Student: How does a binder grip a surface where greasy side chains lie among charges and histidines? That is the problem at this site on a bacterial DUF3870 domain-containing protein.

The target is: MEGINTIFIAGHARLPQGMAAKSMFETLTVTAEVDRKYGVIIDASCTLATEHGREFIGHLLKGFSVKDDVEKMTQVIQEHYRGKATNALTAAIKDLEVQYKGI

The starting nanobody is: QWQLVESGGGLVQAGGSLRLSCTASGFTYRILLMGWYRQTAGNEREWVAFIRKGYNPKYADSVKGRFTISRDNAKNTVYLQMNSLKPEDTAVYYCAAEVDRGGWINIYWGQGTPVTVSS

Predicted structure:
Amino acid sequence: MEGINTIFIAGHARLPQGMAAKSMFETLTVTAEVDRKYGVIIDASCTLATEHGREFIGHLLKGFSVKDDVEKMTQVIQEHYRGKATNALTAAIKDLEVQYKGI
Amino acid sequence: QWQLVESGGGLVQAGGSLRLSCTASGFTYRILLMGWYRQTAGNEREWVAFIRKGYNPKYADSVKGRFTISRDNAKNTVYLQMNSLKPEDTAVYYCAAEVDRGGWINIYWGQGTPVTVSS
Repeated sequence: MEGINTIFIAGHARLPQGMAAKSMFETLTVTAEVDRKYGVIIDASCTLATEHGREFIGHLLKGFSVKDDVEKMTQVIQEHYRGKATNALTAAIKDLEVQYKGI
Repeated sequence: QWQLVESGGGLVQAGGSLRLSCTASGFTYRILLMGWYRQTAGNEREWVAFIRKGYNPKYADSVKGRFTISRDNAKNTVYLQMNSLKPEDTAVYYCAAEVDRGGWINIYWGQGTPVTVSS
């Protein structure tokens, strides 16, 4: 059975609490289609409000392994994304590793 | 005007080797990631290998240990060395580049180079 070597995983993180933080930002989710054996991200997205943001984050993560490259992914996010969601993105990426390893 | 030009495909017997090349030209923006995909008739494109500057290459399980992706930054060229080829490796191989266009990331594809591995 050729072709199905990937799984879809999701990592979640809480957004910072505050009067300016609305319910749509209470949880940030990063999703990824990864190869089953090595955890390499083939495609990724997240719940940032704009399509541009979702595509940007997805492409930054592509080609990294949720198994082996979590620190590298957090560094790439910190280097290229400047916003209040940075800590939530990195936490959601770490949660992706947890979900992948729990399979 | 950008171009991704693939070459190196052809007919080879099982157990043989081929080296594919993909040269990127005309990109005014930074290329973040390059890779190879392949497609057999009636199926979707399958990821084969990725290379991102400064990071170790990644490979699909089906080719790991047999294929090697490498990059020549001076020539903006990516190679796929395919060893120990099997009939199952028969496909059209596509080069892909992910390019940062001022905060927008676009994927660009080559036209494809056919590889046939006879038994």

Tutor: It has to cover the nonpolar patches while giving partners to any polar groups it buries. Every structure here is predicted, and every verdict on binding is computed from those structures, not measured. Numbering is sequential along each chain and follows no antibody scheme.

Student: Each candidate mutates the running best, initially the starting nanobody. What does R52E do in CDR2?

Tutor: It is predicted to be harmful. The binder's Arg52 hydrogen-bonds to the backbone of target His59 and Lys62 and rests against Phe64. Glutamate cannot donate those bonds, which may explain why no reliable pose emerges.

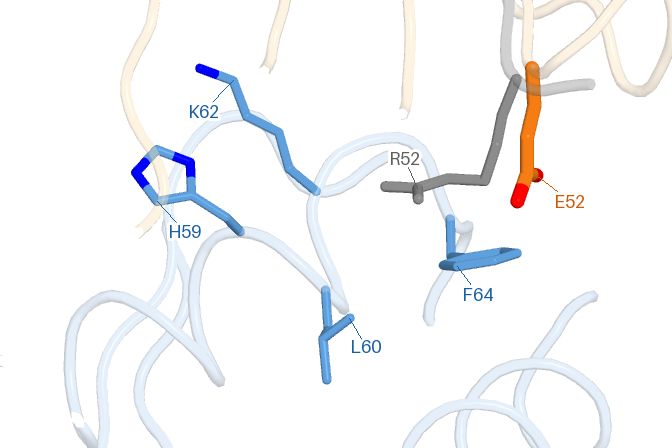
R52E on the earlier pose, with the old side chain gray, the new one orange, and target His59, Leu60, Lys62 and Phe64 blue. These views use one predicted model apiece and draw its polar contacts as dashes; the text counts only contacts that most of the models share.

Student: And W104R, in CDR3?

Tutor: The modelled interface improves, so this becomes the running best. Both tryptophan and arginine lie against target His52, leaving the gain unexplained by contacts. A positive charge might suit the target's nearby Glu55, but that is inference.

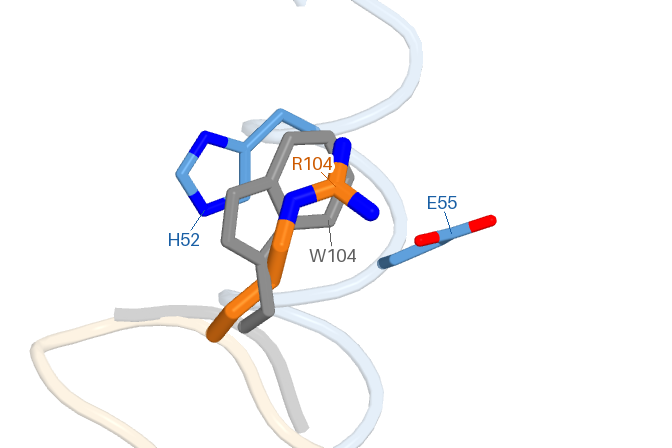
W104R beside target His52 and Glu55.

Student: What about R52Q with Y55F?

Tutor: The predicted effect is strongly negative, with no dependable placement. Glutamine may be too short for arginine's backbone bonds, while phenylalanine removes the hydroxyl from binder Tyr55, which sits against target Phe64 and Lys72. Either mutation could be responsible.

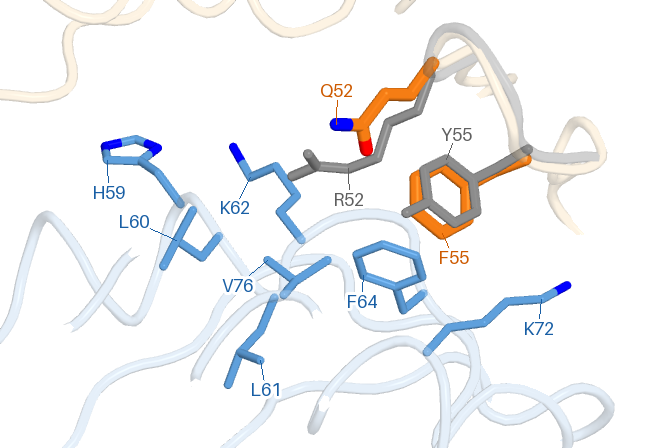
R52Q and Y55F on the earlier pose, near target His59, Lys62, Phe64 and Lys72.

Student: How does E98L fare in CDR3?

Tutor: The modelled interaction gets much weaker, and the pose is uncertain. Binder Glu98 forms a salt bridge with target Lys62 and a hydrogen bond with His59. Leucine can make neither, so it probably leaves those polar groups without a partner.

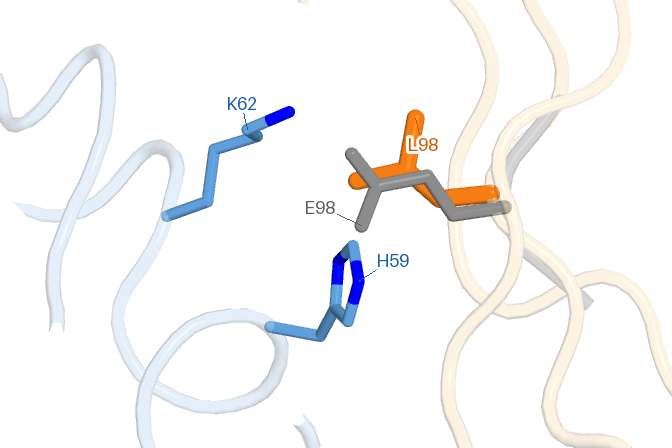
E98L on the earlier pose, near target His59 and Lys62.

Student: Suppose CDR3 takes R104T and I105L together?

Tutor: The modelled interface deteriorates sharply. Binder Arg104 and Ile105 touch target His52 and His59, respectively. Threonine shortens one side chain and leucine moves the other's branch point, but without a trustworthy pose or separate mutations, the cause stays open.

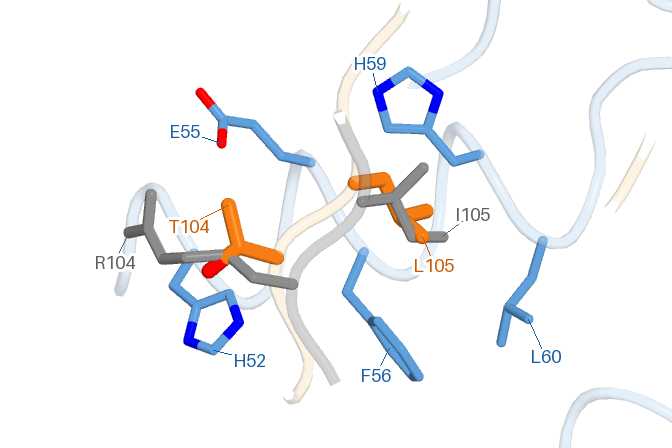
R104T and I105L on the earlier pose, near target His52, Phe56 and His59.

Student: What happens with K58L and I107Y?

Tutor: The pair is predicted to be very harmful and yields no clear docking. In CDR2, Lys58 contacts target Val40 and pairs with Asp69, a salt bridge leucine cannot form. In CDR3, Ile107 only grazes target Lys62, though a bulkier tyrosine might contribute to the loss too.

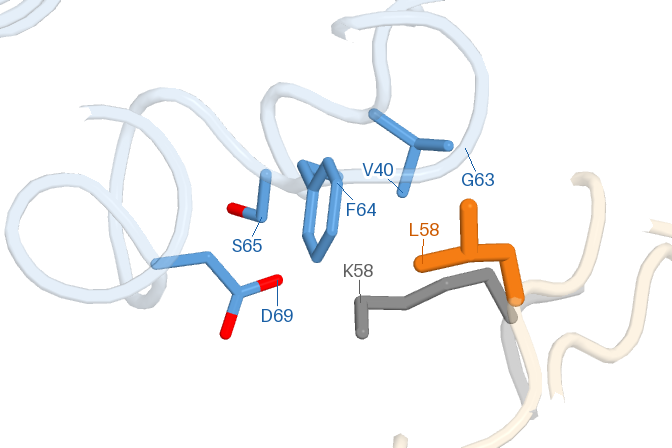
K58L on the earlier pose, near target Val40, Ser65 and Asp69.

Student: And I105S with I107N?

Tutor: The modelled interaction becomes far weaker, with no settled arrangement. Both binder isoleucines become polar, one against target His59 and one at the edge of Lys62. Lost nonpolar surface is a plausible cause, though their shares cannot be separated.

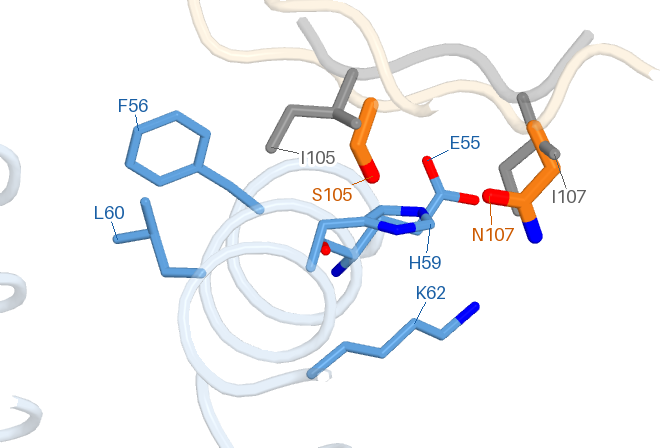
I105S and I107N on the earlier pose, near target Phe56, His59 and Lys62.

Student: What does R104Y do?

Tutor: Its predicted effect is negative. Tyrosine meets target His52 just as arginine does, so that contact doesn't account for the difference. Since arginine outranks both tyrosine and tryptophan, charge or flexibility may matter more here than an aromatic ring.

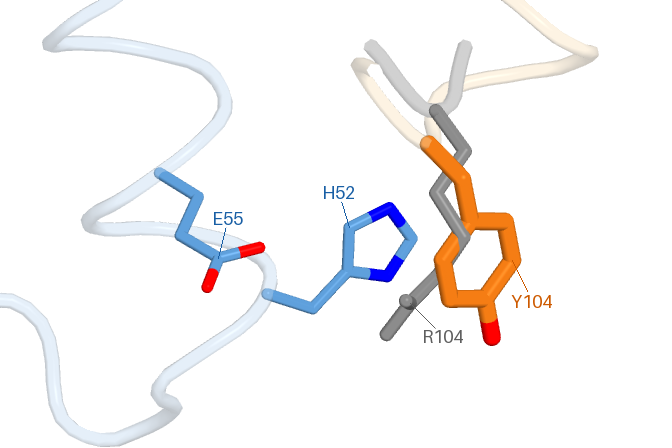
R104Y beside target His52 and Glu55.

Student: How about L33D in CDR1 with G103N in CDR3?

Tutor: The modelled interface deteriorates greatly, leaving the pose unresolved. Binder Leu33 leans on target Lys62, and the backbone of binder Gly103 hydrogen-bonds to target His52. Aspartate may lose packing against lysine's carbon chain, or asparagine may restrict a backbone shape that glycine allows.

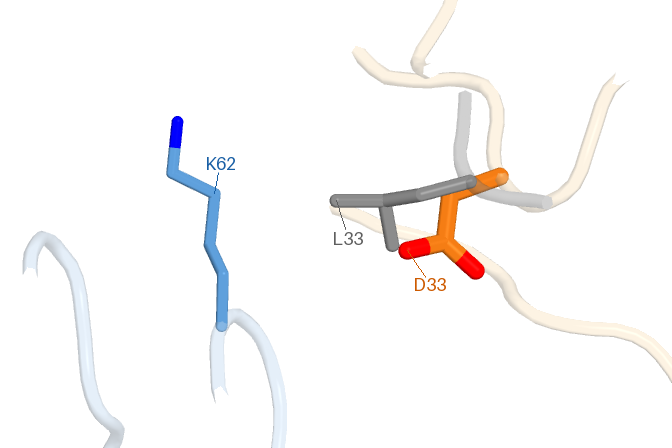
L33D on the earlier pose, near target Lys62.

Student: And L33W alone?

Tutor: That is predicted to be very harmful. Leucine's contact with target Lys62 gives way to a complex that cannot be placed reliably. Tryptophan is hydrophobic too, so the likely problem is its size or shape.

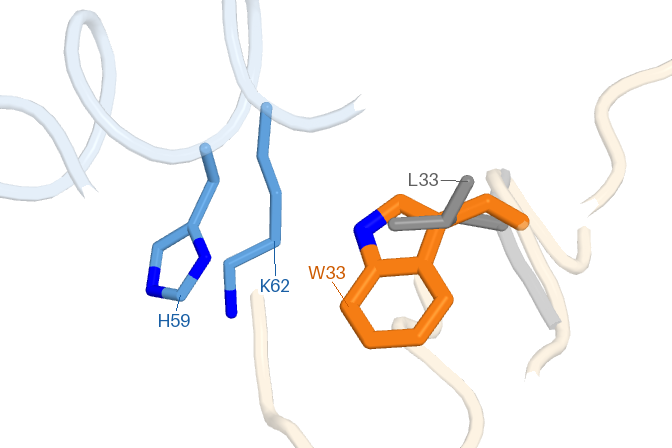
L33W on the earlier pose, near target His59 and Lys62.

Student: What about Y55V in CDR2?

Tutor: The modelled interaction gets much stronger, and Y55V joins W104R in the running best. Valine keeps the contact with target Phe64 but gives up tyrosine's packing on Lys72, which now hydrogen-bonds to the backbone of binder Gly54. Binder Arg30 gains a hydrogen bond to target His80, and binder Phe50 reaches target Val40.

Meanwhile, binder Arg52 loses its bond to target His59, and binder Asp61 stops packing against target Lys37. The smaller side chain seems to let the nanobody settle differently.

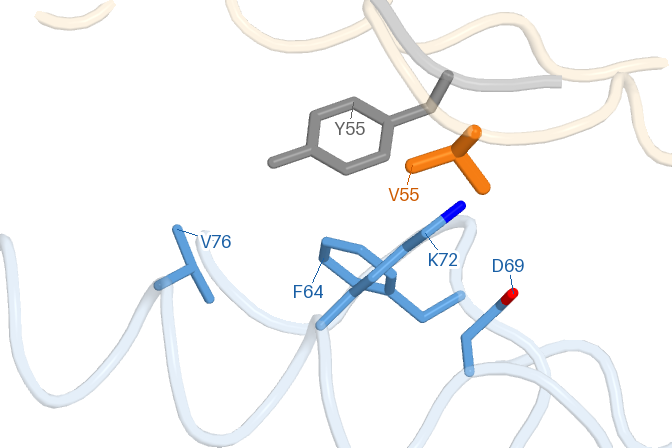
Y55V beside target Phe64, Asp69, Lys72 and Val76.

Student: Does D100N in CDR3 change anything?

Tutor: It is predicted to be harmless but no real help, so the running best stays. Aspartate brushes target His80, and asparagine brushes both His80 and Phe56. With such light contact, the charge appears to matter little.

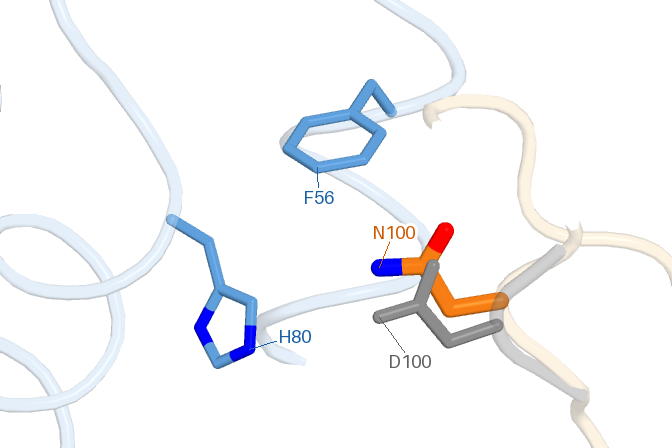
D100N beside target Phe56 and His80.

Student: What follows from L33Q with G103W?

Tutor: A large negative predicted effect, with no convincing pose. Glutamine puts a polar group where leucine meets target Lys62, and tryptophan adds bulk where glycine's backbone bonds to target His52. Either could disturb the fit.

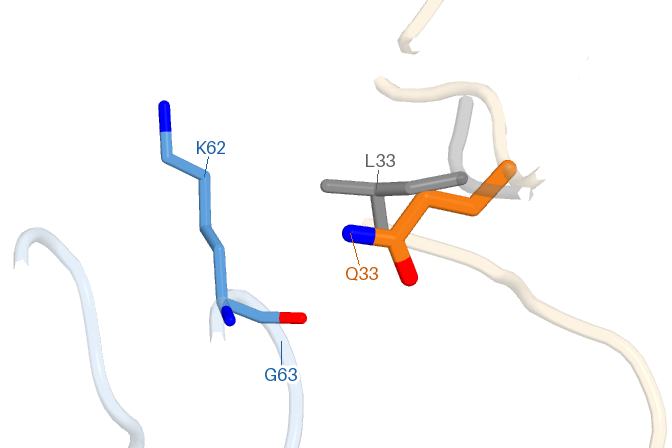
L33Q on the earlier pose, near target Lys62 and Gly63.

Student: And F50D in CDR2?

Tutor: The modelled interaction weakens greatly, and its geometry becomes uncertain. Binder Phe50 covers target Val40, Lys62 and Gly63. Aspartate removes that broad nonpolar face and would probably be costly to bury, even near a lysine.

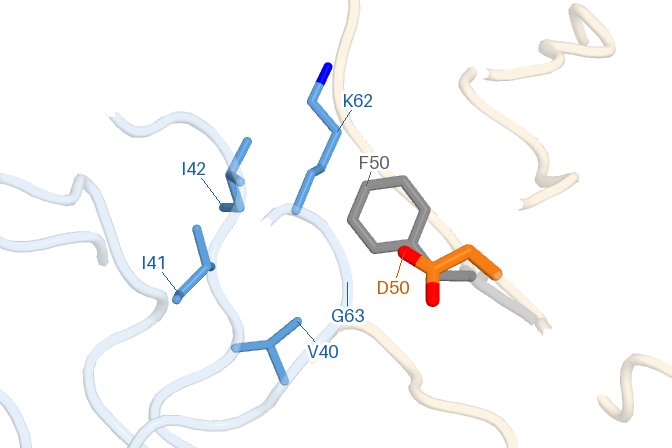
F50D on the earlier pose, near target Val40, Ile42, Lys62 and Gly63.

Student: How does V55A compare with the running best?

Tutor: The modelled interface deteriorates severely, with no secure placement. Alanine may be too short to reach target Phe64 as valine does. Taken with tyrosine's result, this suggests that the position favors an intermediate size.

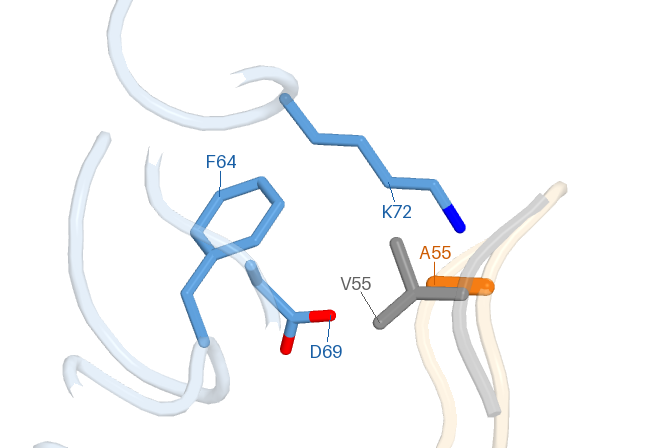
V55A on the earlier pose, near target Phe64, Asp69 and Lys72.

Student: What about Y29G in CDR1 with D100L?

Tutor: The pair is predicted to be helpful, and both enter the running best. Binder Leu100 packs against target Phe56, whereas aspartate only skims His80. Position 29 has no persistent target contact before or after.

Elsewhere, binder Arg30 gains a salt bridge to target Glu79, binder Arg52 regains its bond to target His59, and binder Arg104 picks up packing against target His52. Leucine on an aromatic ring is an appealing explanation, but neither mutation is isolated.

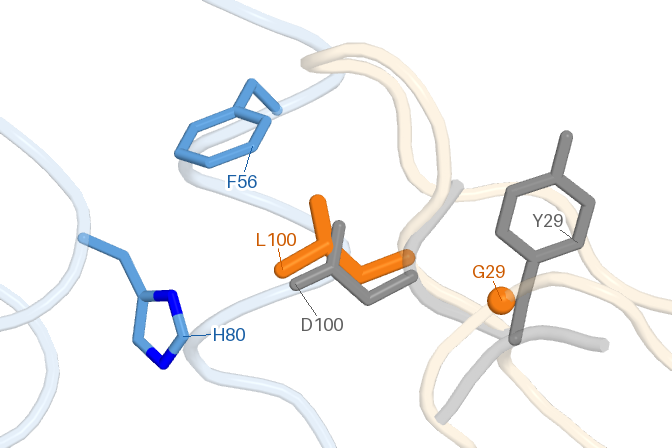
D100L and Y29G, with target Phe56 and His80.

Student: And L32I in CDR1?

Tutor: The predicted effect is neutral, and the mutation is not kept. Either side chain makes only glancing contact with target Leu60. Binder Arg52 gains contact with target Gly63 but loses its His59 bond, and binder Arg30 loses its salt bridge, with little net consequence.

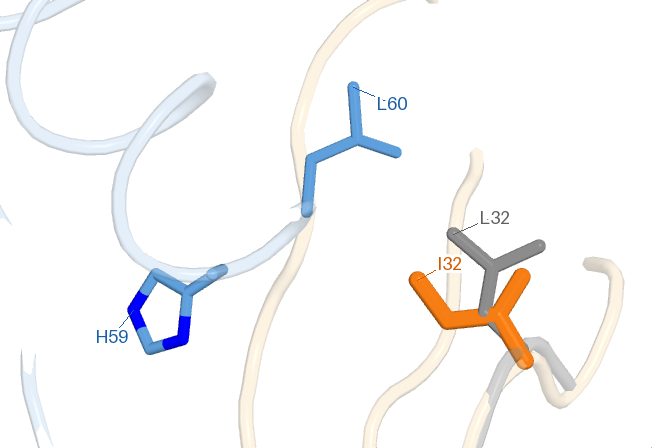
L32I beside target His59 and Leu60.

Student: What does I105D do?

Tutor: The modelled interaction gets weaker. Binder Ile105 nestles against target Phe56, His59 and Leu60, while aspartate holds no lasting contact. The binder's Arg30 and Arg52 contacts change just as with the neutral L32I, so lost hydrophobic packing is the likelier cause.

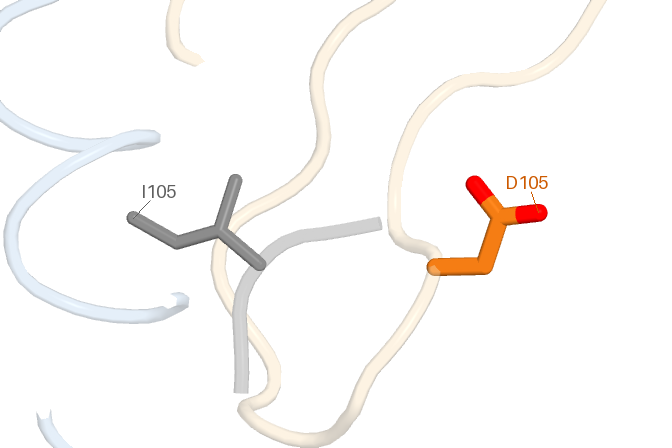
I105D, with the old binder laid onto the new pose.

Student: Which design is best overall?

Tutor: The one carrying Y29G, Y55V, D100L and W104R. Its modelled interface is far better than the starting one and is predicted with confidence.

Its sequence is: QWQLVESGGGLVQAGGSLRLSCTASGFTGRILLMGWYRQTAGNEREWVAFIRKGVNPKYADSVKGRFTISRDNAKNTVYLQMNSLKPEDTAVYYCAAEVLRGGRINIYWGQGTPVTVSS

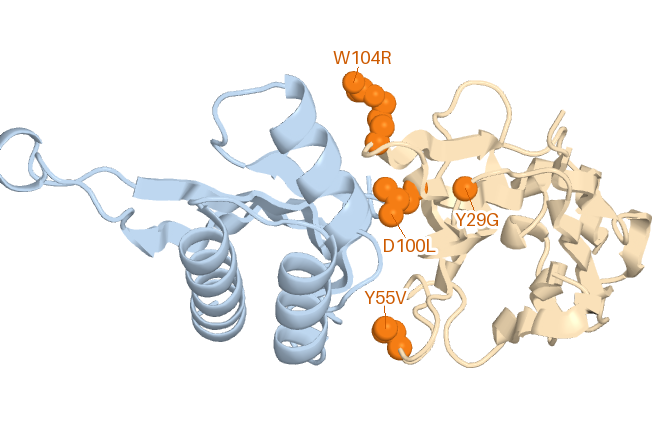
The final complex, with the target pale blue, the binder pale orange, and side chains that differ from the start as orange spheres.

Student: So what does this target want from a binder?

Tutor: The predictions favor well-sized nonpolar side chains: binder Leu33 and Phe50 around target Lys62, Val55 against target Phe64, and Ile105, perhaps with Leu100, over target Phe56. They also favor matched polar partners, with Arg52 donating bonds to the target backbone and Glu98 meeting target His59 and Lys62. Beside target His52, arginine does best of the residues tried at 104.

Binder Lys58 pairs with target Asp69 and binder Gly103 bonds to target His52, although both are only mutated alongside other positions. The framework's Trp47, Asp61 and Lys64 cover the target's stretch from Asp35 to Ile42, but their importance is untested.

The predictions argue against acidic residues at binder positions 50, 52 and 105, leucine at 98, tryptophan at 33, and either tyrosine's bulk or alanine's short reach at 55.